The starting design is an 82-residue helical minibinder, modelled against an ASCH domain-containing protein from the Rhizobium/Agrobacterium group. Every structure and every effect on binding described here is computed rather than measured.

Target: MQNMIVADNHMASVENGTKTIAVRVGYCTVKPGPLEIRSASGCWPTTPVHVVSVQRKSISALSSDELSQSGFSNVNTLVKQLQPAHPCLSTDSDVTVINWKVAS

Starting design: GAISEEEAARLVNRLYRRSSRRTLLRIYRRLVRALRRQNPRANRSPRVRTDYSRDEIVQRLLLLFEGNAFLRREFRRIVRAQ

In silico complex, binder last:
């Protein structure tokens, strides 16, 4: 089963279903279907989810719902979070939007 | 003092260039241990794996620092003590 790592401070939101989107810079190998979400520390229980879509788009094309479901209040906060690893990041940069639902 | 996510990322990049996998893993494990002391839910977690690559450890470090100022301060303390 494929897996994906998220920040520890987002694991509660993953578990309760308020975070259902992850945004990754560039290409991502995650595919629709089962996915195990793991915390960066490995300290949290893993959360099984079902990926319903994987889309490529520019950061500027992210909707307010997509930002909220990824755990960010606005585009600027998202860019600031991504910029340390991607110094040339701009709102025109392409991202992979991974959308899931919590497995029942 | 406070250390931003950007400052912590710069420290990670410097550490990555100068450190072996074993050193990076040791620092990562110390940060996970510090996190576990702070978070009661973490006591259910399995042992930290030892087979992470250097690149995977760096990715995990950057993710640990996301939204966690305590771990960023601990990281700077650990790095300065080296």
């Amino acid at each position: 089963m494929q897996n994906m790592i998220v920040a520890d401070n987002h694991m509660a939101s993953v578990e309760n279903g308020t975070k259902t989107i992850a945004v990754r810079v560039g290409y991502c190998t995650v595919k629709p279907g089962p996915l195990e979400i793991r915390s960066a520390s490995g300290c949290w229980p893993t959360t099984p989810v079902h990926v319903v879509s994987v889309q490529r788009k520019s950061i500027s094309a992210l909707s307010s719902d997509e930002l909220s479901q990824s755990g960010f209040s606005n585009v600027n906060t998202l860019v600031k979070q991504l910029q340390p690893a991607h110094p040339c990041l701009s709102t025109d940069s392409d991202v992979t939007v991974i959308n899931w639902k919590v497995a029942s | 003092g406070a250390i931003s996510e950007e400052e912590a990322a710069r420290l990670v990049n410097r550490l990555y260039r100068r450190s072996s996998r074993r050193t990076l893993l040791r620092i990562y494990r110390r940060l996970v241990r510090a996190l576990r002391r702070q978070n009661p839910r973490a006591n259910r977690s399995p042992r930290v794996r030892t087979d992470y690559s250097r690149d995977e450890i760096v990715q995990r470090l950057l993710l640990l620092f996301e939204g966690n100022a305590f771990l960023r301060r601990e990281f700077r303390r650990i790095v300065r003590a080296q």

The binder's helices 2 and 3 lie against the target loop running from A40 to W44. From helix 4, R60, L63 and L64 together cover target I5, A7, A40 and S41. Just beyond them, binder E66 reaches target A7, N9 and Q81, while A9 in helix 1 rests on target P84.

## Mutant 1

The mutations are L to K at position 63 and E to D at position 66. L63 sits on target I5, A7 and A40, and E66 hydrogen-bonds to target N9 and Q81. Predicted binding is weaker, so the starting design remains the template, the best design so far. No reliable pose emerges; a charge on a nonpolar patch or the shorter reach of aspartate could be responsible.

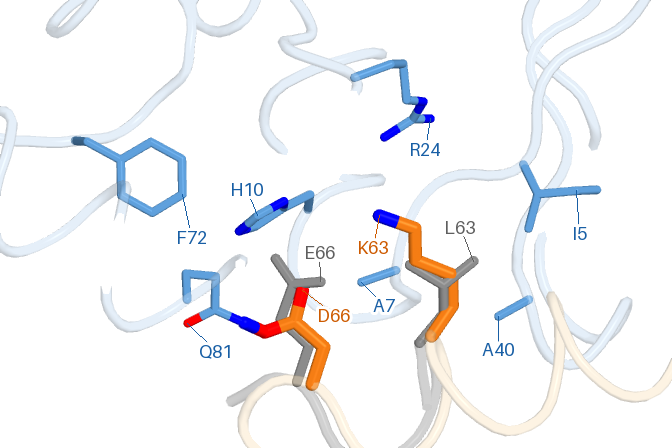
L to K at position 63 and E to D at position 66, with old side chains gray, new ones orange and target residues, including I5, A7 and Q81, blue. Here and below, any dashes link polar atoms that lie close in one sampled model; the text goes by what most predictions agree on, which may be fewer bonds.

## Mutant 2

L to A at position 35 comes with A to P at position 69. L35, in helix 2, grazes target D8, S41 and C43, while A69, in helix 5, makes no lasting contact. Predicted binding is about the same, and the template stays. A35 still brushes target S41 and C43. Binder R60 and E66 lose hydrogen bonds, with no evident cost.

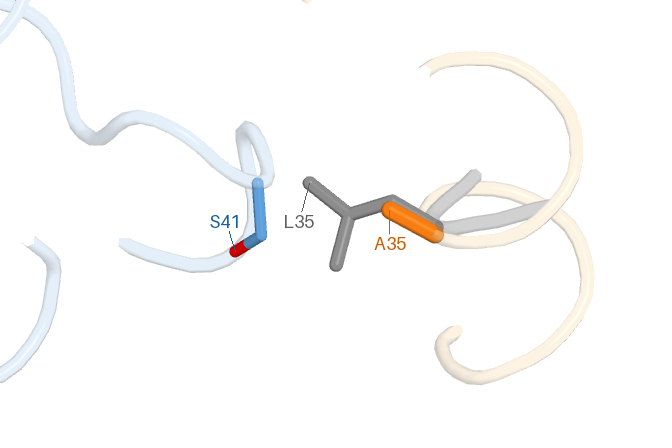
L to A at position 35 near target S41, with the old binder overlaid on the new pose.

## Mutant 3

L to Y at position 35 replaces the same loosely touching leucine. The mutant is predicted to bind far more tightly and becomes the template. Y35 lies against target D8, S41, C43 and W44 and hydrogen-bonds to D8 and W44. Its ring probably fills space that leucine leaves open, while its hydroxyl finds polar partners.

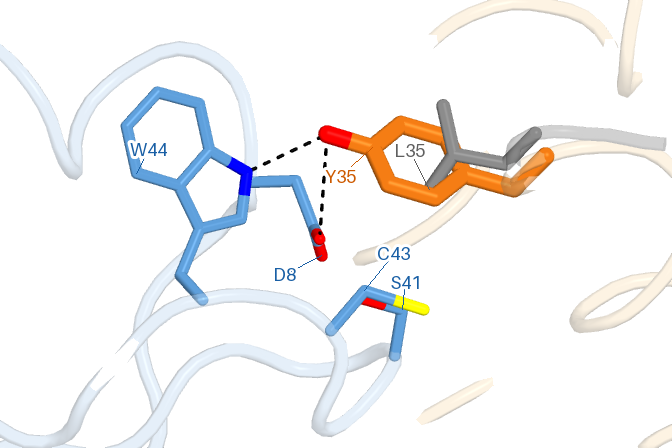
L to Y at position 35 among target D8, S41, C43 and W44.

## Mutant 4

Helix 4 takes Q to E at position 59 and R to V at position 60. Q59 skims target R24; R60 leans on target I5 and hydrogen-bonds to the A40 backbone. Predicted binding is stronger, and both mutations enter the template. V60 makes nonpolar contact with target I5 and A40, E59 has no stable partner, and binder R49 gains a hydrogen bond to target N3. Neither mutation can be credited alone.

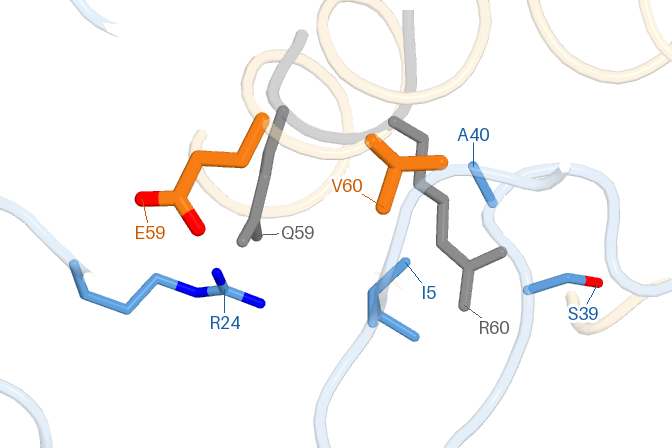
Q to E at position 59 and R to V at position 60, with target I5, R24 and A40.

## Mutant 5

P to A at position 46 alters a loop residue that only just reaches target G42. Predicted binding is essentially unchanged, and P46 stays. A46 has no persistent contact, suggesting that the proline ring contributes little.

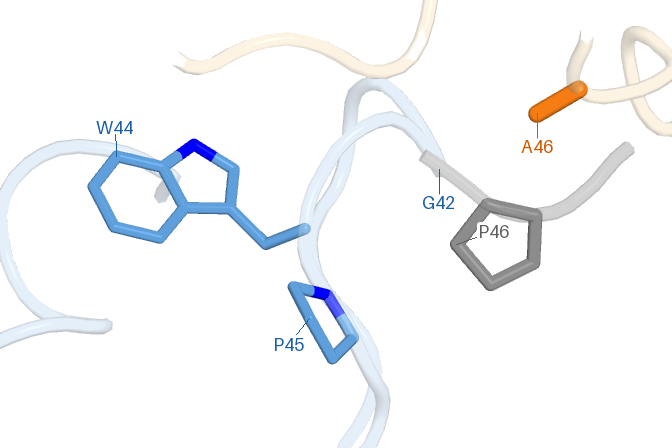
P to A at position 46 near target G42, W44 and P45.

## Mutant 6

This mutant carries V to R at position 48 and E to R at position 66, both in loops. V48 has no regular partner, while E66 touches target A7 and hydrogen-bonds to H10 and Q81. It is predicted to bind about as tightly as the template, which stands. R66 retains target A7 and the Q81 hydrogen bond, so a negative charge seems unnecessary here. R48 finds no partner either.

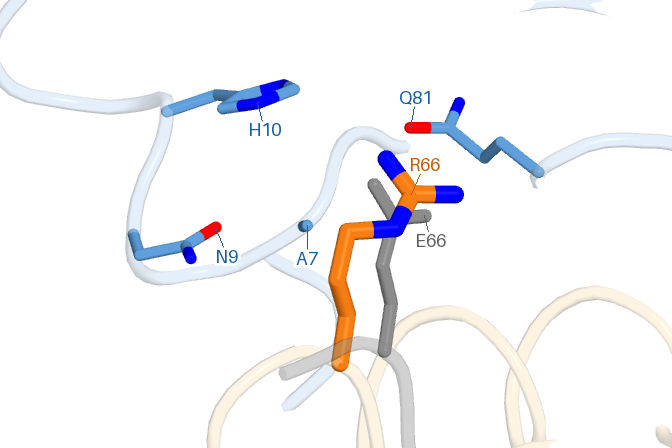
E to R at position 66, with target A7, N9, H10 and Q81.

## Mutant 7

E to P at position 66 replaces the glutamate that meets target A7, H10 and Q81. The mutant is predicted to bind more weakly and is set aside. P66 only rests against target Q81, and the hydrogen bonds from binder Y35 to target D8 and binder R49 to target N3 disappear. Proline likely lacks the reach and polar groups this site favors.

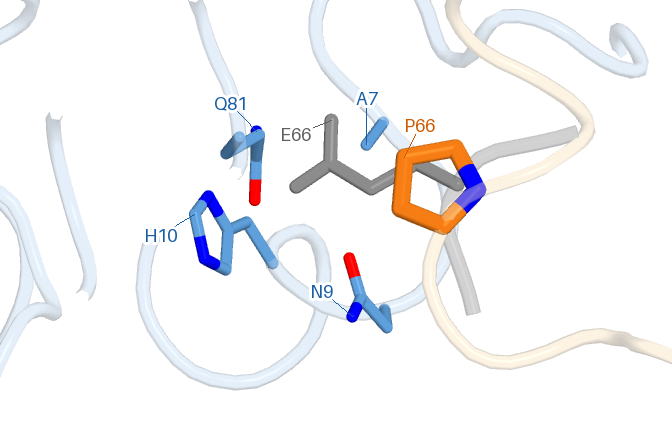
E to P at position 66, with target A7, N9, H10 and Q81.

## Mutant 8

V to R at position 60 is paired with L to M at position 64. V60 touches target I5 and A40, and L64 touches target A40 and S41. Predicted binding is stronger, making this the template. Both new residues keep those contacts, and R60 again hydrogen-bonds to the target's A40 backbone. Binder Y35 gains packing against target W44 but loses its bond to D8. The restored backbone bond may help, although mutant 4 improves without it, and methionine's share cannot be separated.

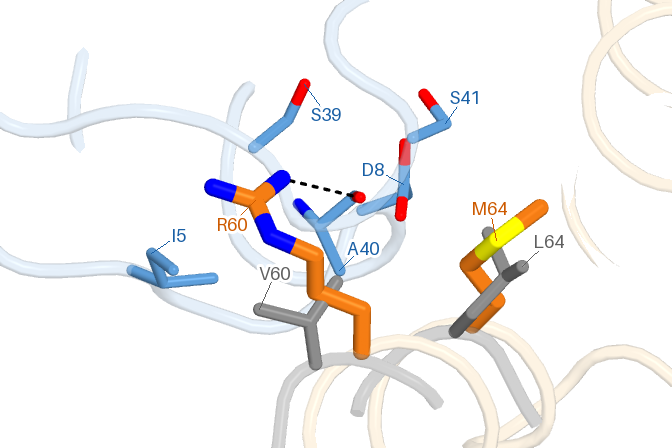
V to R at position 60 and L to M at position 64, with target I5, A40 and S41.

## Mutant 9

L to W at position 63 enlarges the helix 4 residue lying on target I5, A7 and A40. Predicted binding is much weaker, so L63 stays. W63 keeps target I5 and A7 but trades A40 for R24. The indole may be too bulky to settle beside the target loop.

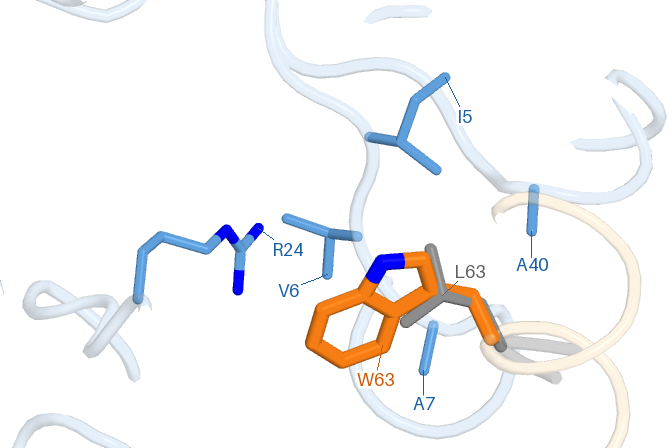
L to W at position 63, with target I5, A7, R24 and A40.

## Mutant 10

The mutations are Y to A at position 35 and M to L at position 64. Y35 contacts target D8, C43 and W44, and M64 covers target A40 and S41. The mutant is predicted to bind far more weakly and is dropped. A35 merely grazes target S41 and C43, and binder R60 and L63 lose hold of target A40. Since L64 keeps methionine's contacts, the missing tyrosine is the likelier cause, though this pair cannot establish it.

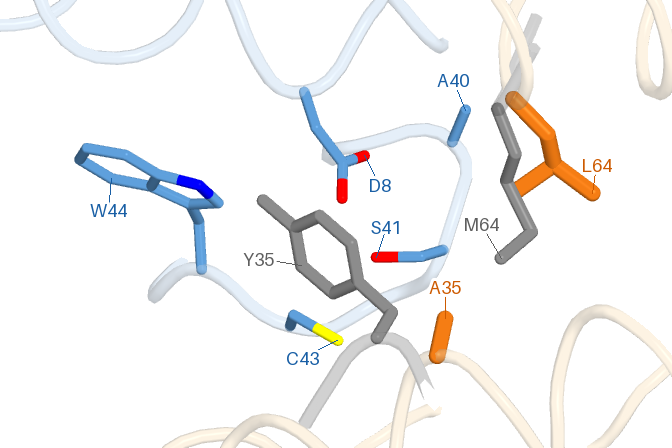
Y to A at position 35 and M to L at position 64, with target D8, A40, S41, C43 and W44.

## Mutant 11

A to K at position 42 accompanies R to L at position 47. A42, in helix 3, lightly touches target C43, and loop residue R47 has no lasting contact. Predicted binding is much weaker, and the template is kept. K42 lies against target C43 and W44, while L47 brushes target S41. These added contacts do not explain the loss, and either mutation could cause it.

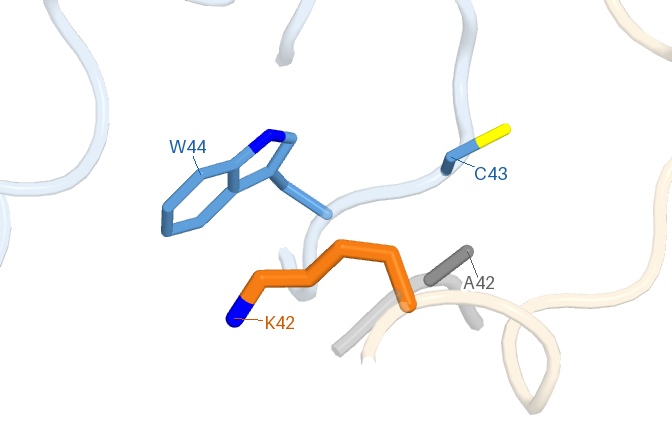
A to K at position 42 beside target C43 and W44.

## Mutant 12

R to K at position 36 comes with R to W at position 41. In the starting design, R36 in helix 2 touches target C43, while R41 in helix 3 rests on target W44 and forms a salt bridge with E15. The mutant is predicted to bind more tightly and becomes the template. K36 keeps target C43, W41 covers both C43 and W44, and binder E56 now meets target I5. An aromatic ring plausibly suits that nonpolar end of the loop, though the mutations are not separated here.

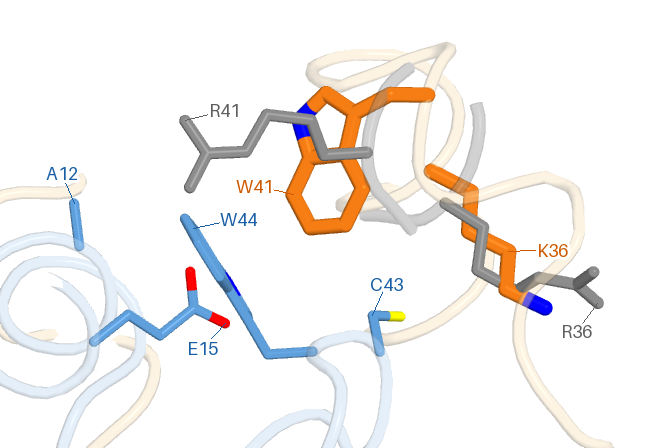
R to K at position 36 and R to W at position 41, with target E15, C43 and W44.

## Mutant 13

This mutant combines E to L at position 5 with W to R at position 41. E5, in helix 1, skims target Q81 and P84; W41 covers target C43 and W44. Predicted binding is weaker, and neither mutation is kept. L5 sits more closely on target Q81 and P84, but R41 holds only W44. Losing the tryptophan may outweigh anything leucine adds.

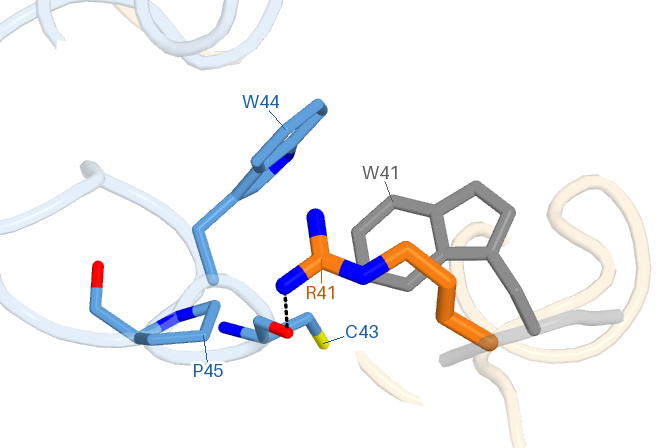
W to R at position 41 near target C43, W44 and P45.

## Mutant 14

W to R at position 41 is now made alone, taking the ring off target C43 and W44. The mutant is predicted to bind more weakly, so W41 stays. R41 finds no stable contact, and binder Y28 loses its hydrogen bond to the target's S41 backbone. With binder K36 unchanged, this isolates a benefit of tryptophan, probably from its broad nonpolar face.

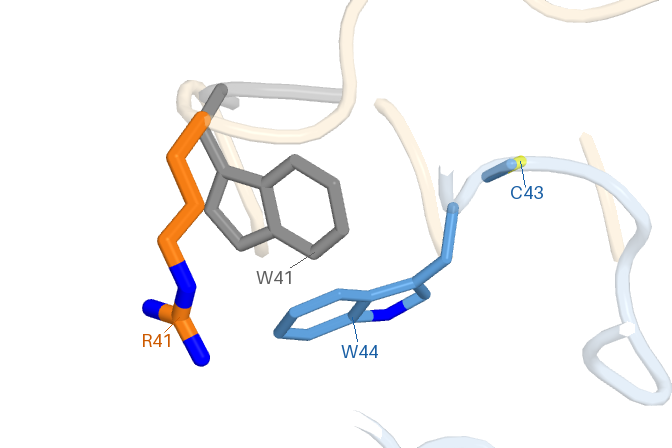
W to R at position 41 beside target C43 and W44.

## Mutant 15

W to R at position 41 is joined by S to A at position 45. W41 and the loop residue S45 both touch target C43, and W41 also meets W44. Predicted binding is weaker, leaving the template in place. Neither new residue keeps a consistent contact. The result resembles mutant 14, so no separate cost of losing serine is apparent.

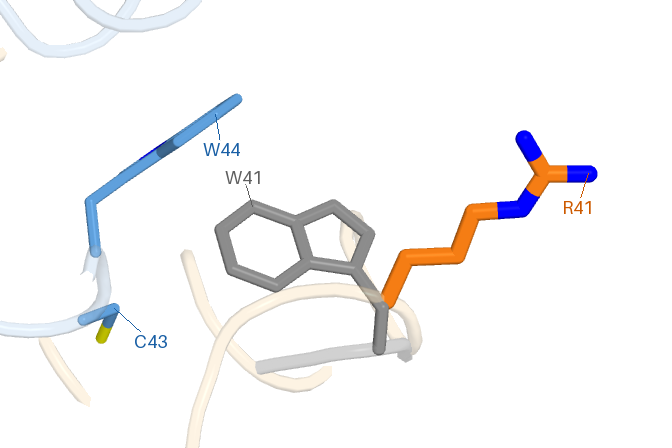
W to R at position 41, with target C43 and W44.

## Mutant 16

R to M at position 60 replaces an arginine that lies on target I5 and A40 and hydrogen-bonds to the backbone of S39 and A40. Predicted binding is far weaker, and R60 is retained. M60 touches only target I5. Losing both the backbone bonds and the A40 packing is a likely cause: valine in mutant 4 also lacks those bonds, but still touches target A40.

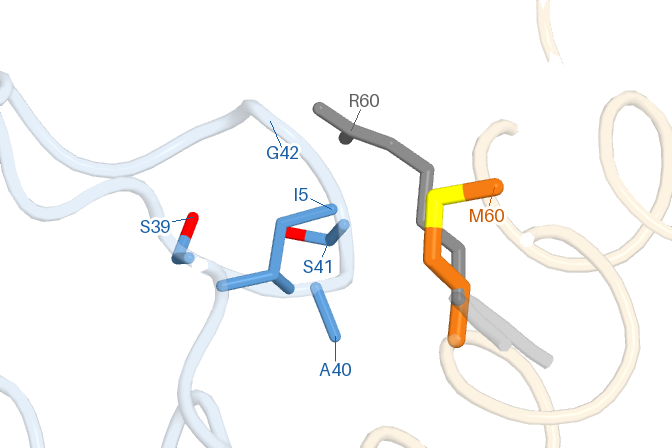
R to M at position 60, with target I5, S39 and A40.

## Mutant 17

Y to A at position 35, on its own, removes a side chain that contacts target D8, S41 and C43 and hydrogen-bonds to W44. The mutant is predicted to bind much more weakly, and Y35 stays. A35 scarcely reaches target S41 and C43. Binder Y28 also loses its bond to target S41, and binder W41 leaves target C43, suggesting that tyrosine helps seat its neighbors.

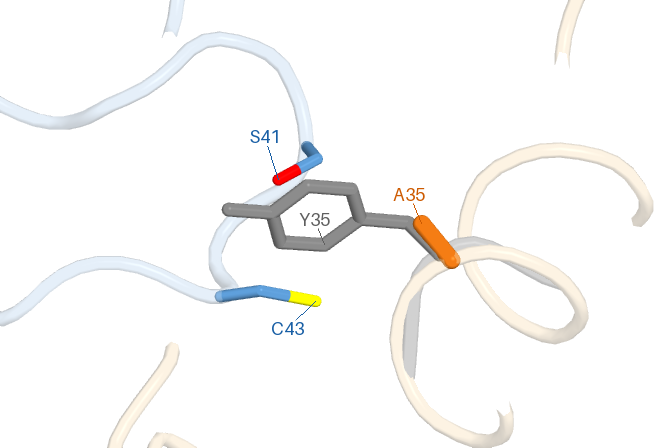
Y to A at position 35 near target S41 and C43, with the old binder overlaid on the new pose.

## Mutant 18

N to Q at position 13 lengthens a helix 1 residue with no sustained target contact. Predicted binding is about the same, and the template stands. Q13 likewise has no partner, which probably explains the lack of effect.

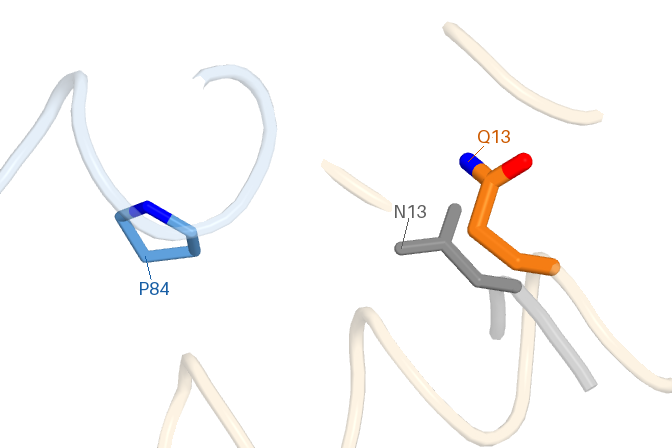
N to Q at position 13, with target P84.

## The resulting design

The best design is mutant 12, predicted to bind far more tightly than the start, with a confidently modelled interface. It carries Y35, K36, W41, E59 and M64, with position 60 back at arginine.

Final sequence: GAISEEEAARLVNRLYRRSSRRTLLRIYRRLVRAYKRQNPWANRSPRVRTDYSRDEIVERLLLMFEGNAFLRREFRRIVRAQ

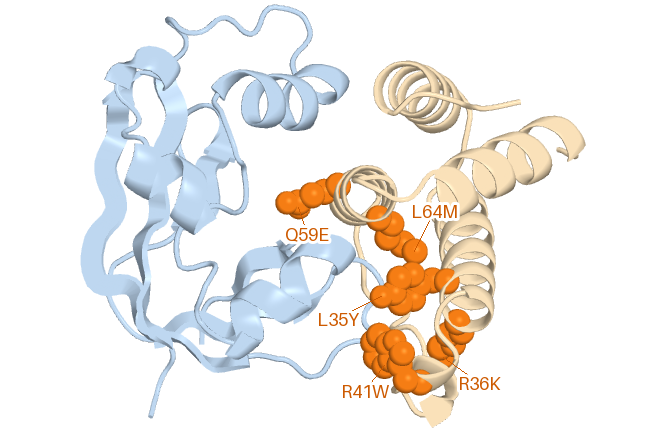
The final complex, with the target pale blue, the binder pale orange and side chains that differ from the start as orange spheres.

## What the target wants

The predictions favor a binder that surrounds the target's A40 to W44 loop and covers the adjacent I5 and A7. On the binder, the clearest preferences are tyrosine at 35 for packing and hydrogen bonding, tryptophan at 41 over target C43 and W44, and a moderately sized nonpolar leucine at 63. Position 60 favors arginine reaching the target backbone, although valine is accommodated alongside E59. Position 66 appears to suit a long polar side chain of either charge. Binder K36, E59 and M64 arrive with other mutations, so their individual value is unknown.

The predictions disfavor alanine at 35, arginine at 41, methionine at 60, tryptophan at 63 and proline at 66, as well as the binder pairs K63 with D66 and K42 with L47.